# Antibody mutations against a bacterial nucleotidyl transferase domain

The target was a bacterial polymerase nucleotidyl transferase domain-containing protein.

Target sequence: MDSRADIIEQLKIFRKNLEKRIHVDRVIFFGSRVSGGPGGDSDIDLIVVSEDFAGKRFRHRPLGFYDYWTLEYPVDFLCYTTEEFDKLKDQVTIVRNAVDTGVEIS

Starting antibody Fv (heavy chain H: and light chain L:, each numbered sequentially): VH: QVQLRESGPGLVKPSQTLSLTCTVSGDSVSSRGAHWNWIRQRPGRGLEWIGYIHYRGSTEYNPSLRSRIAISLETAKNQLSLRLSSVSAADTAIYYCARASRLRYGEINYLAIDFWGQGTLVTVSS VL: DIQMTQSPSSLSASVGDRVTITCRASHNVSIDLNWYQQKPGKAPKLLIYAASALHSGVPSRFSGSGSRTDFTLTISSLQPEDFAAYYCQQAFSSTLTFGQGTRLEIK

Predicted complex (target, then binder):
């Protein structure tokens, strides 16, 4: 079982790999693994922000991401364009909560 | 149109630091998506990747050399640099700088090294 | 960490021959596999990316195939200018790795 710091280091590698395929504005790690002790069914929750998602259906945006997923945890990707992210972070949304409580992966 | 040119001393003494500069023309080192690479080739040997620096400044290095490598960008001069510390004869090689770009295939881009400098020979000798 | 092993290390062939060079990765690299050509005294140049995509300006006699761990570069009808070293390179890992190279000699 990896510590939170170990997970963050692995997510930094994942971001570097994504930058080989798309222009990445932000990656935000959020959810139960950030804010509290993980439960028995704890996924890694990630927001990925990229202008390259424009014109793609929401569920098709993480196409190819799982090729780079080497962590031994399930992952949920929430992929937004920069414009979508900017709007949602200012409203009462899961995105605003992730910005408020999550960890930026740089 | 994109051209890269390596420069630096051709001879370095053991235990010193090898310093190379790559001057980029026809492109900006800040170009979106660019990964600026150093690759070397020892005499009679194959290509060995040293590391890259992403256009936003993050780096990744060959694990076997990581403790001795520093790659940086000098955006005002449109240059990238390589410093390799504590050199020995094993570091004698032709050093290339190169740009890797995200090339489209289907709906996904893939990283490939599509522009190479001419290379510069660095000899490490007493 | 991903080792790339090319086969053969060298070969000789005649003009017009079909030539096949293989590359094996120690770990799954998806299709993040590139091929480069290096002529004597020159810098390498990109031939193929994404395992099978032909780079701009590369003659159609060059082709690539494979995925995951096993990859092939094929020259369908060898030309005199194809005398060179050939390298595969994975771009899947956070670090990049070249194969050891294959030297192709033209008879």
């Amino acid at each position: 079982m990896d510590s939170r710091a170990d997970i963050i280091e692995q997510l930094k590698i994942f971001r570097k790999n994504l930058e080989k395929r798309i222009h990445v504005d932000r990656v935000i790690f959020f959810g139960s693994r950030v804010s509290g002790g993980p439960g028995g069914d704890s996924d890694i929750d990630l927001i990925v922000v990229s202008e390259d998602f424009a014109g793609k259906r929401f569920r098709h945006r993480p196409l190819g991401f799982y090729d780079y997923w080497t962590l031994e945890y399930p992952v949920d990707f929430l992929c937004y364009t920069t414009e979508e992210f900017d709007k949602l972070k200012d409203q009462v949304t899961i995105v605003r909560n992730a910005v408020d409580t999550g960890v930026e992966i740089s | 149109q994109v051209q890269l040119r390596e420069s630096g001393p051709g001879l370095v003494k053991p235990s010193q630091t090898l310093s190379l500069t790559c001057t980029v023309s026809g492109d900006s080192v800040s170009s979106r998506g660019a990964h600026w690479n150093w690759i070397r080739q020892r005499p009679g040997r194959g290509l060995e990747w040293i590391g890259y620096i992403h256009y936003r400044g993050s780096t990744e290095y060959n694990p076997s050399l990581r403790s001795r490598i520093a790659i940086s960008l000098e955006t005002a001069k449109n240059q990238l640099s390589l410093r390799l510390s504590s050199v020995s004869a094993a570091d004698t090689a032709i050093y290339y700088c190169a740009r890797a770009s995200r090339l489209r295939y289907g709906e996904i881009n893939y990283l490939a090294i599509d522009f190479w400098g001419q290379g510069t020979l660095v000899t490490v000798s007493s | 960490d991903i080792q790339m092993t090319q086969s053969p290390s060298s070969l000789s062939a005649s003009v017009g021959d079909r030539v096949t060079i293989t590359c094996r990765a120690s770990h799954n690299v998806s299709i993040d596999l590139n091929w480069y050509q290096q002529k004597p005294g020159k810098a390498p140049k990109l031939l193929i990316y994404a395992a099978s995509a032909l780079h701009s300006g590369v003659p159609s006699r060059f082709s690539g195939s494979g995925s995951r761990t096993d990859f092939t570069l094929t020259i369908s009808s060898l030309q005199p200018e194809d005398f060179a070293a050939y390298y595969c390179q994975q771009a899947f890992s956070s670090t990049l790795t070249f194969g050891q190279g294959t030297r192709l000699e033209i008879k």

All structures and effects on binding are a model's predictions, presumably reasonable guesses, and none was measured.

## 1. H:R102M + L:F92S

Predicted binding was reduced, and the variant could not be placed reliably on the target. H:Arg102, in CDR-H3, had formed a salt bridge with Glu19 (unprefixed residues are the target's), hydrogen-bonded to the Glu19 and Ile22 backbones, and lain along Lys20 to His23. L:Phe92, in CDR-L3, had rested against Asp67 and Tyr68. Methionine lacks arginine's charge and serine lacks the ring, so either loss could have mattered.

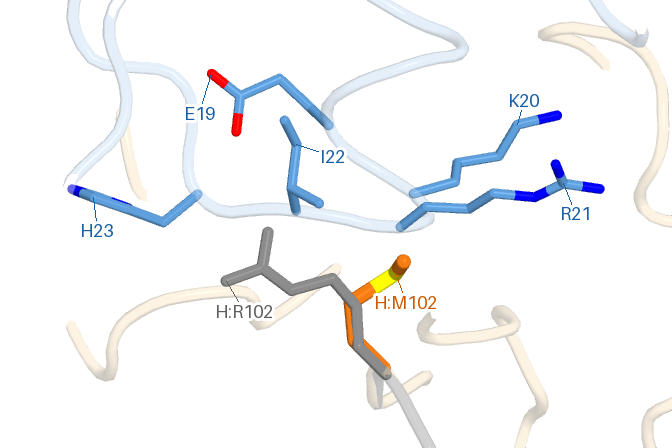
H:R102M overlaid on the earlier pose beside Glu19 to His23, with the old side chain gray, the new one orange and target residues blue. Here and below, any dashes link polar atoms that lie close in one sampled model; the description keeps to bonds found in a majority of the models.

## 2. H:R102E + H:I108V

This pair reduced predicted binding and left the pose uncertain. Glutamate put a negative charge where arginine had paired with Glu19, probably causing repulsion. Valine also shortened H:Ile108, a CDR-H3 residue that had nestled against Arg21 and Leu63.

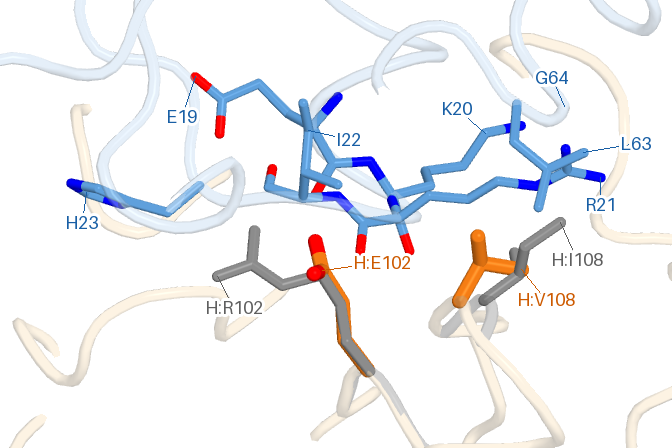
H:R102E + H:I108V overlaid on the earlier pose, near Glu19 to His23, Leu63 and Gly64.

## 3. H:Y110S + L:S93Y

Predicted binding fell, with no dependable pose. H:Tyr110 had only grazed Lys20 and Arg21, while L:Ser93 had hydrogen-bonded to Lys20 through its backbone. A bulky tyrosine may have crowded that close approach, though removing the CDR-H3 ring could also have been responsible.

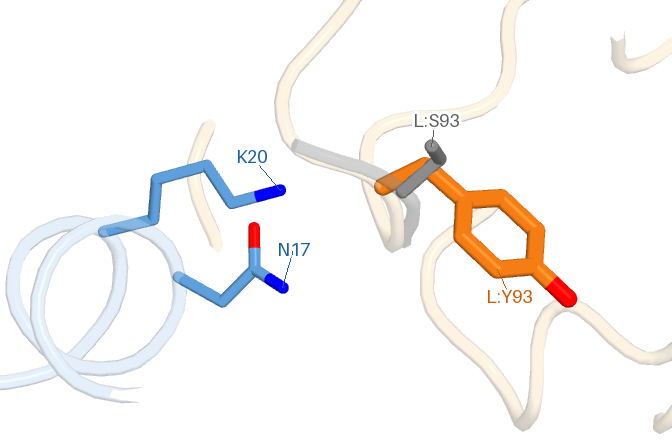
L:S93Y with Asn17 and Lys20.

## 4. H:Y55D + L:S93G

Predicted binding improved, making this variant the running best. In CDR-H2, aspartate gave up the hydrogen bond from H:Tyr55 to His23. L:Gly93 kept the backbone bond to Lys20, which needs no side chain, and H:His35 shifted its packing from Lys20 to Glu19. Glycine's flexibility may have helped CDR-L3 settle, but the contacts did not clearly explain the gain.

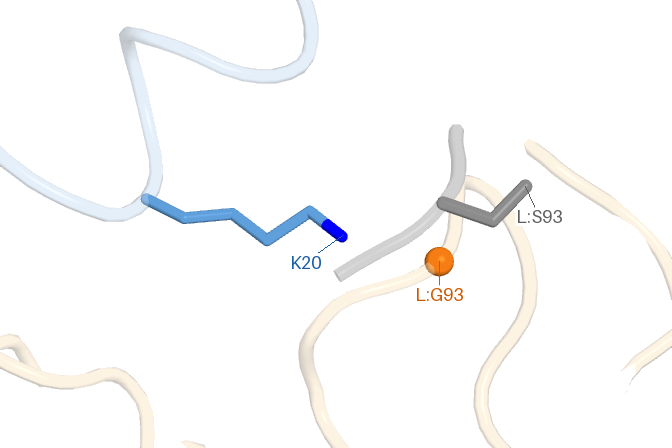
L:S93G with Lys20.

## 5. H:H54Y + H:I113F

Together these improved predicted binding, and both were carried forward. At H:54, in CDR-H2, tyrosine still lay against Glu19 but initially lacked histidine's hydrogen bond. Neighboring H:Arg56 lost its bonds to Glu19, His23 and Val24, and H:113 had no lasting target contact before or after. Better packing by the larger rings was possible, although no new contact accounted for the result.

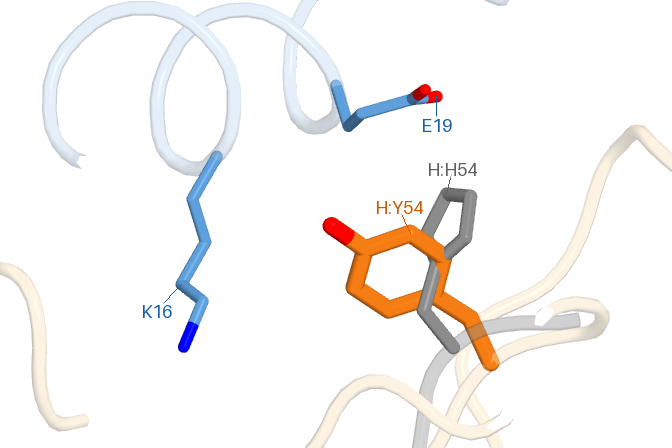
H:H54Y with Lys16 and Glu19.

## 6. H/L interface: L:S94N

Predicted binding was essentially unchanged, so the mutation was not kept. In the running best, L:Ser94 only brushed Asn17 and Lys20. The longer asparagine formed a hydrogen bond with Asn17, but such a bond may merely replace one made with water.

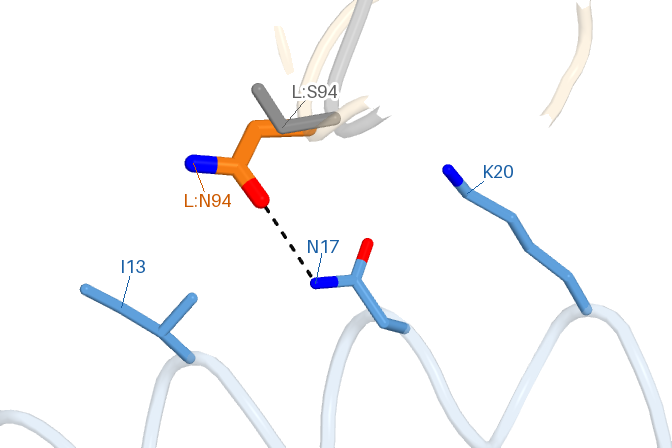
L:S94N with Ile13, Asn17 and Lys20.

## 7. H:S58E + H:I108S

This variant showed a large reduction in predicted binding. H:Ser108 scarcely reached Arg21 and lost isoleucine's contact with Leu63, while H:Glu107 and H:Tyr110 lost their packing on Leu63 and Arg21, respectively. That suggested a loosened hydrophobic patch. H:Glu58, like the serine before it, only skimmed Lys16, though it could have contributed to the loss.

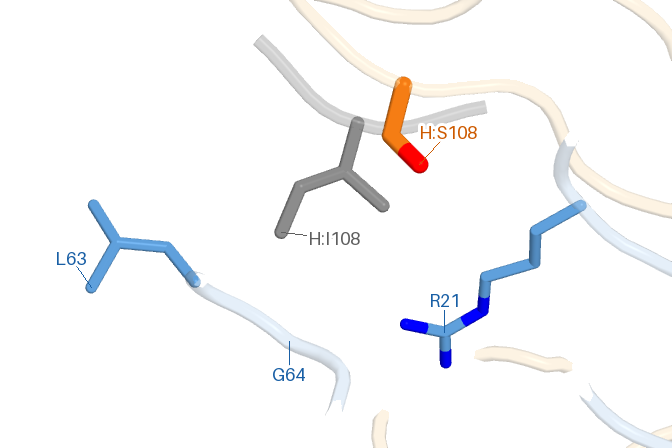
H:I108S with Arg21, Leu63 and Gly64.

## 8. H:S58E + L:F92S

Predicted binding dropped sharply. L:Ser92 lost phenylalanine's packing on Asp67 and Tyr68 and its backbone bond to Lys20. L:Asp32 gained a hydrogen bond to Tyr68 but sat near the like-charged Asp67. H:Glu58 again formed no salt bridge with Lys16. Because it appeared in both this variant and the last, its cost could not be separated from that of the lost packing.

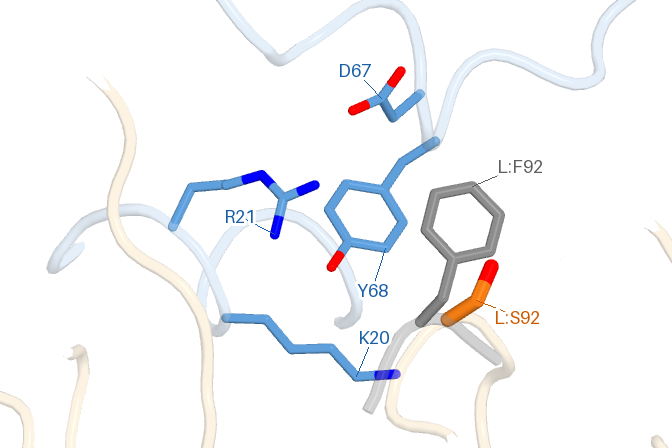
L:F92S with Lys20, Arg21, Asp67 and Tyr68.

## 9. H:Y54H + H:I108Y

The combination reduced predicted binding. The restored H:His54 still leaned on Glu19, and H:Arg56 regained its salt bridge there. H:Tyr108 touched Gly64 and hydrogen-bonded to its backbone, but abandoned Arg21 and Leu63. The ring may have fitted that patch less well than isoleucine, although the reversal at H:54 could also have been costly.

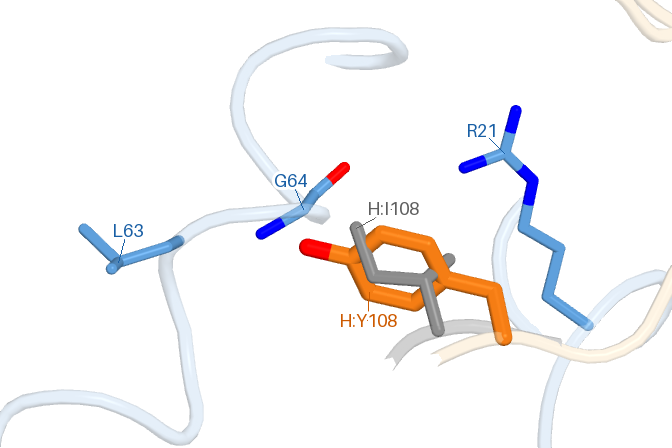
H:I108Y with Arg21, Leu63 and Gly64.

## 10. L:D32L

This single mutation greatly reduced predicted binding. L:Asp32, in CDR-L1, had formed a salt bridge with Arg21, which uncharged leucine could not replace. Leucine settled against Tyr68 instead, while L:Phe92 lost its packing there and H:Tyr110 lost its packing on Arg21. The aspartate appeared both to balance the arginine's charge and to organize the surrounding contacts.

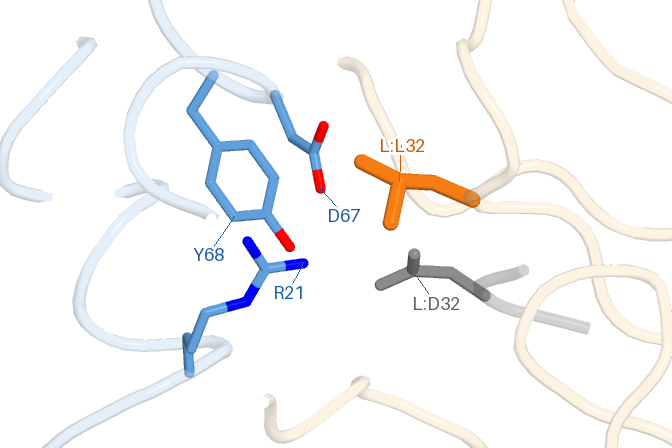
L:D32L with Arg21, Asp67 and Tyr68.

## 11. H:H35F

Predicted binding improved, and the variant became the running best. Phenylalanine at this CDR-H1 position lay against Glu19, as histidine had, and L:Phe92 gained a backbone hydrogen bond to Tyr68. The larger, nonpolar ring probably suited the carbon portion of Glu19 better, with no polar atoms to bury.

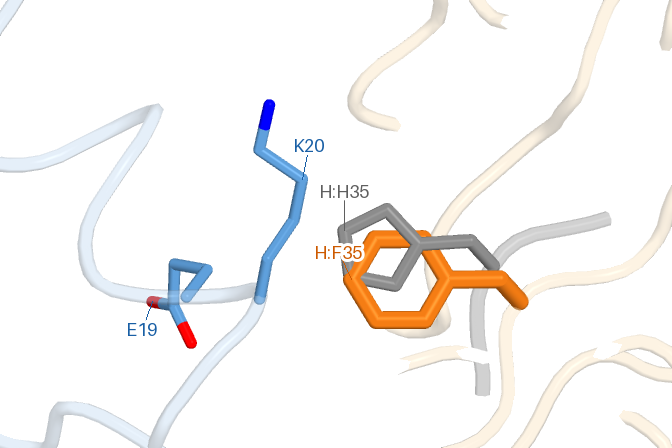
H:H35F with Glu19 and Lys20.

## 12. H:I108L + L:F92M

Although both residues stayed hydrophobic, predicted binding was reduced. H:Leu108 retained Leu63 and Gly64 but lost Arg21. L:Met92 still covered Asp67 and Tyr68 but lost the backbone bond to Tyr68. Elsewhere, H:Arg32 lost its bonds to His23 and Asp25. Side-chain shape seemed to matter as well as hydrophobicity.

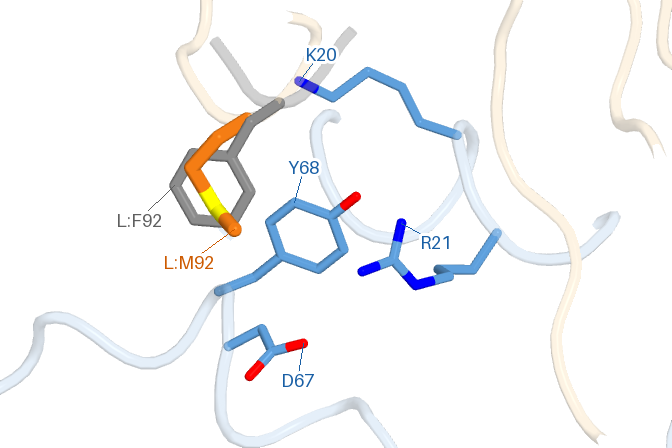
L:F92M with Lys20, Arg21, Asp67 and Tyr68.

## 13. H:F35Y + L:A91E

Predicted binding was much reduced, and no trustworthy pose emerged. Tyrosine added a hydroxyl to the ring lying against Glu19. Glutamate replaced a small alanine that had lightly touched Lys20 and Tyr68. Despite the nearby positive charge, there may have been too little room for it, or for the hydroxyl.

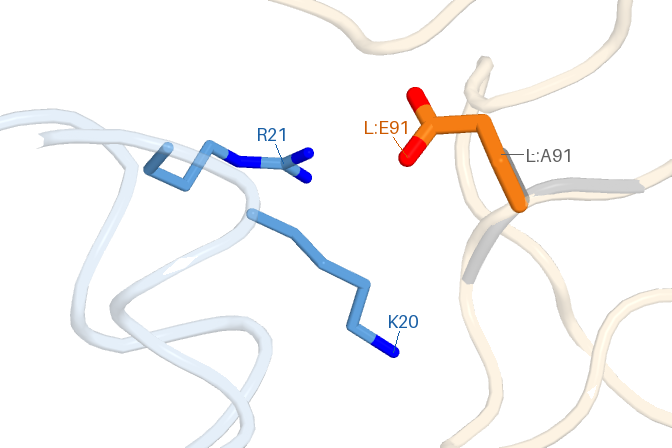
L:A91E overlaid on the earlier pose, with Lys20 and Arg21.

## 14. H:R102S + L:G93Y

A steep fall in predicted binding followed, with the pose unresolved. Serine was too short to reproduce the H:Arg102 network from Glu19 to His23. Tyrosine again added bulk where the L:93 backbone met Lys20. Both positions had featured in earlier losses, so neither could be singled out.

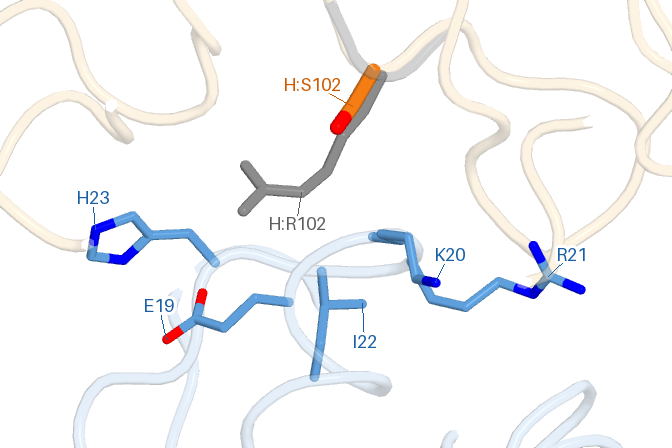
H:R102S overlaid on the earlier pose, with Glu19 to His23.

## 15. H:R102M + H:N109W

These mutations strongly reduced predicted binding and gave no reliable placement. Methionine again removed the charge and hydrogen-bond donors of H:Arg102. Tryptophan replaced H:Asn109, which had bonded to the Arg21 backbone, with a much larger ring. CDR-H3 thus probably lost two polar anchors on the same target segment.

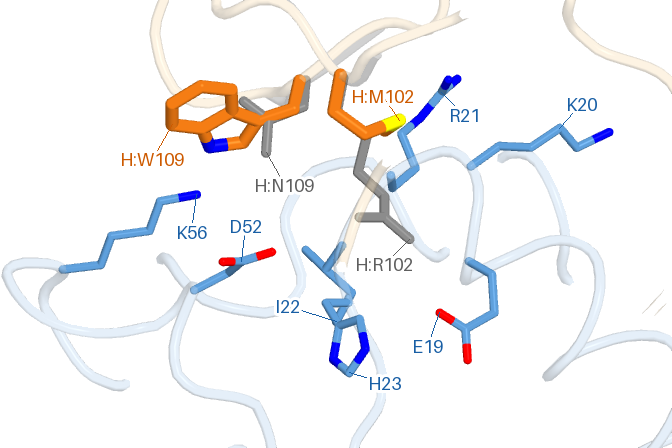
H:R102M + H:N109W overlaid on the earlier pose, with Glu19 to His23, Asp52 and Lys56.

## 16. H:R56Q + L:F92Y

Predicted binding was reduced. Neither arginine nor glutamine at H:56 made a persistent target contact. L:Tyr92 preserved the packing on Asp67 and Tyr68 and added a hydrogen bond to the Asp67 backbone, while its own backbone bond to Tyr68 disappeared. Several contacts formed elsewhere, so the contacts offered no clear explanation for the decline.

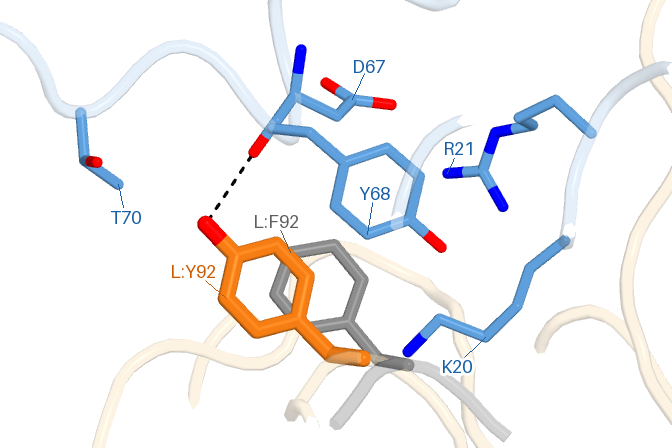
L:F92Y with Lys20, Arg21, Asp67, Tyr68 and Thr70.

## 17. H:Y54W

Tryptophan left predicted binding about the same and was not adopted. In the running best, H:Tyr54 both lay against Glu19 and hydrogen-bonded to it. The larger ring rested on Lys16 instead, and hydrogen bonds from H:Thr59 to Lys16 and H:Arg32 to His23 were lost. The new packing may have offset those losses.

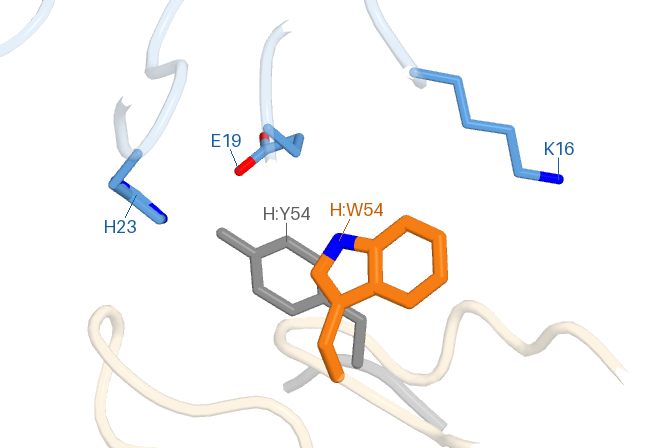
H:Y54W with Lys16, Glu19 and His23.

## 18. H:G33N + L:F92V

Predicted binding held roughly steady, and the running best was retained. L:Val92 kept the backbone bond to Lys20 but lost the contacts with Asp67 and Tyr68. In CDR-H1, H:Asn33 hydrogen-bonded to His23, which glycine had hardly reached, and H:Arg102 also bonded to His23. Either these gains compensated, or the ring at L:92 was dispensable.

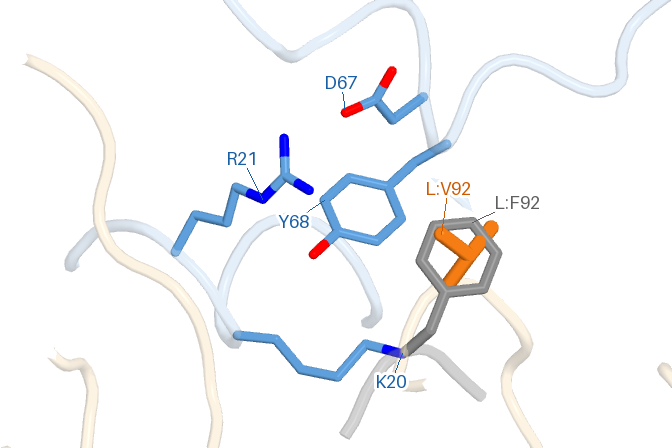
L:F92V with Lys20, Arg21, Asp67 and Tyr68.

## The final design

Variant 11 was the overall best, with a confidently modelled interface and predicted binding greatly improved over the start. It carried H:H35F + H:H54Y + H:Y55D + H:I113F + L:S93G.

Final sequence: VH: QVQLRESGPGLVKPSQTLSLTCTVSGDSVSSRGAFWNWIRQRPGRGLEWIGYIYDRGSTEYNPSLRSRIAISLETAKNQLSLRLSSVSAADTAIYYCARASRLRYGEINYLAFDFWGQGTLVTVSS VL: DIQMTQSPSSLSASVGDRVTITCRASHNVSIDLNWYQQKPGKAPKLLIYAASALHSGVPSRFSGSGSRTDFTLTISSLQPEDFAAYYCQQAFGSTLTFGQGTRLEIK

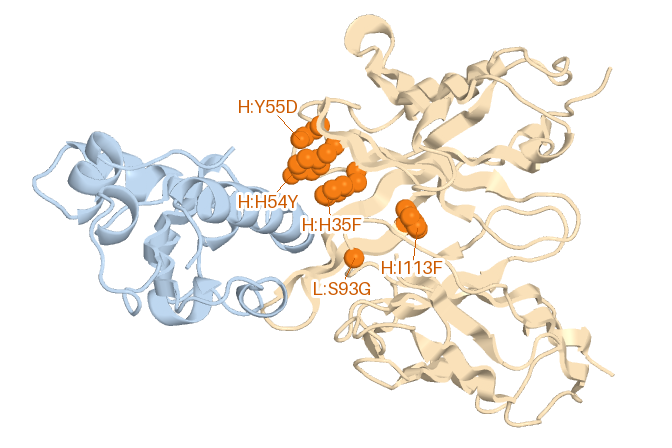
The final complex, with the target pale blue, the antibody pale orange and the mutated side chains as orange spheres.

## What the target wants from a binder

The predictions favored a binder built around the helix and loop from Lys16 to His23, with complementary charges: H:Arg102 for Glu19 and L:Asp32 for Arg21. Every variant replacing either fared worse, though only L:Asp32 was tested alone. H:Glu60 and H:Arg32 added salt bridges to Lys16 and Asp25, and H:Asn109 held the Arg21 backbone.

For packing, the predictions favored phenylalanine at H:35, tyrosine or tryptophan at H:54, and isoleucine at H:108 against Arg21, Leu63 and Gly64. Phenylalanine at L:92 covered Asp67 and Tyr68, although valine was tolerated alongside H:Asn33. Small residues suited L:91 and L:93, near Lys20.

The predictions argued against removing the central charges and, less certainly because the mutations came in pairs, against serine at H:108 or L:92, glutamate at H:58 or L:91, and tyrosine at L:93. An extra hydrogen bond was not in itself enough to improve predicted binding.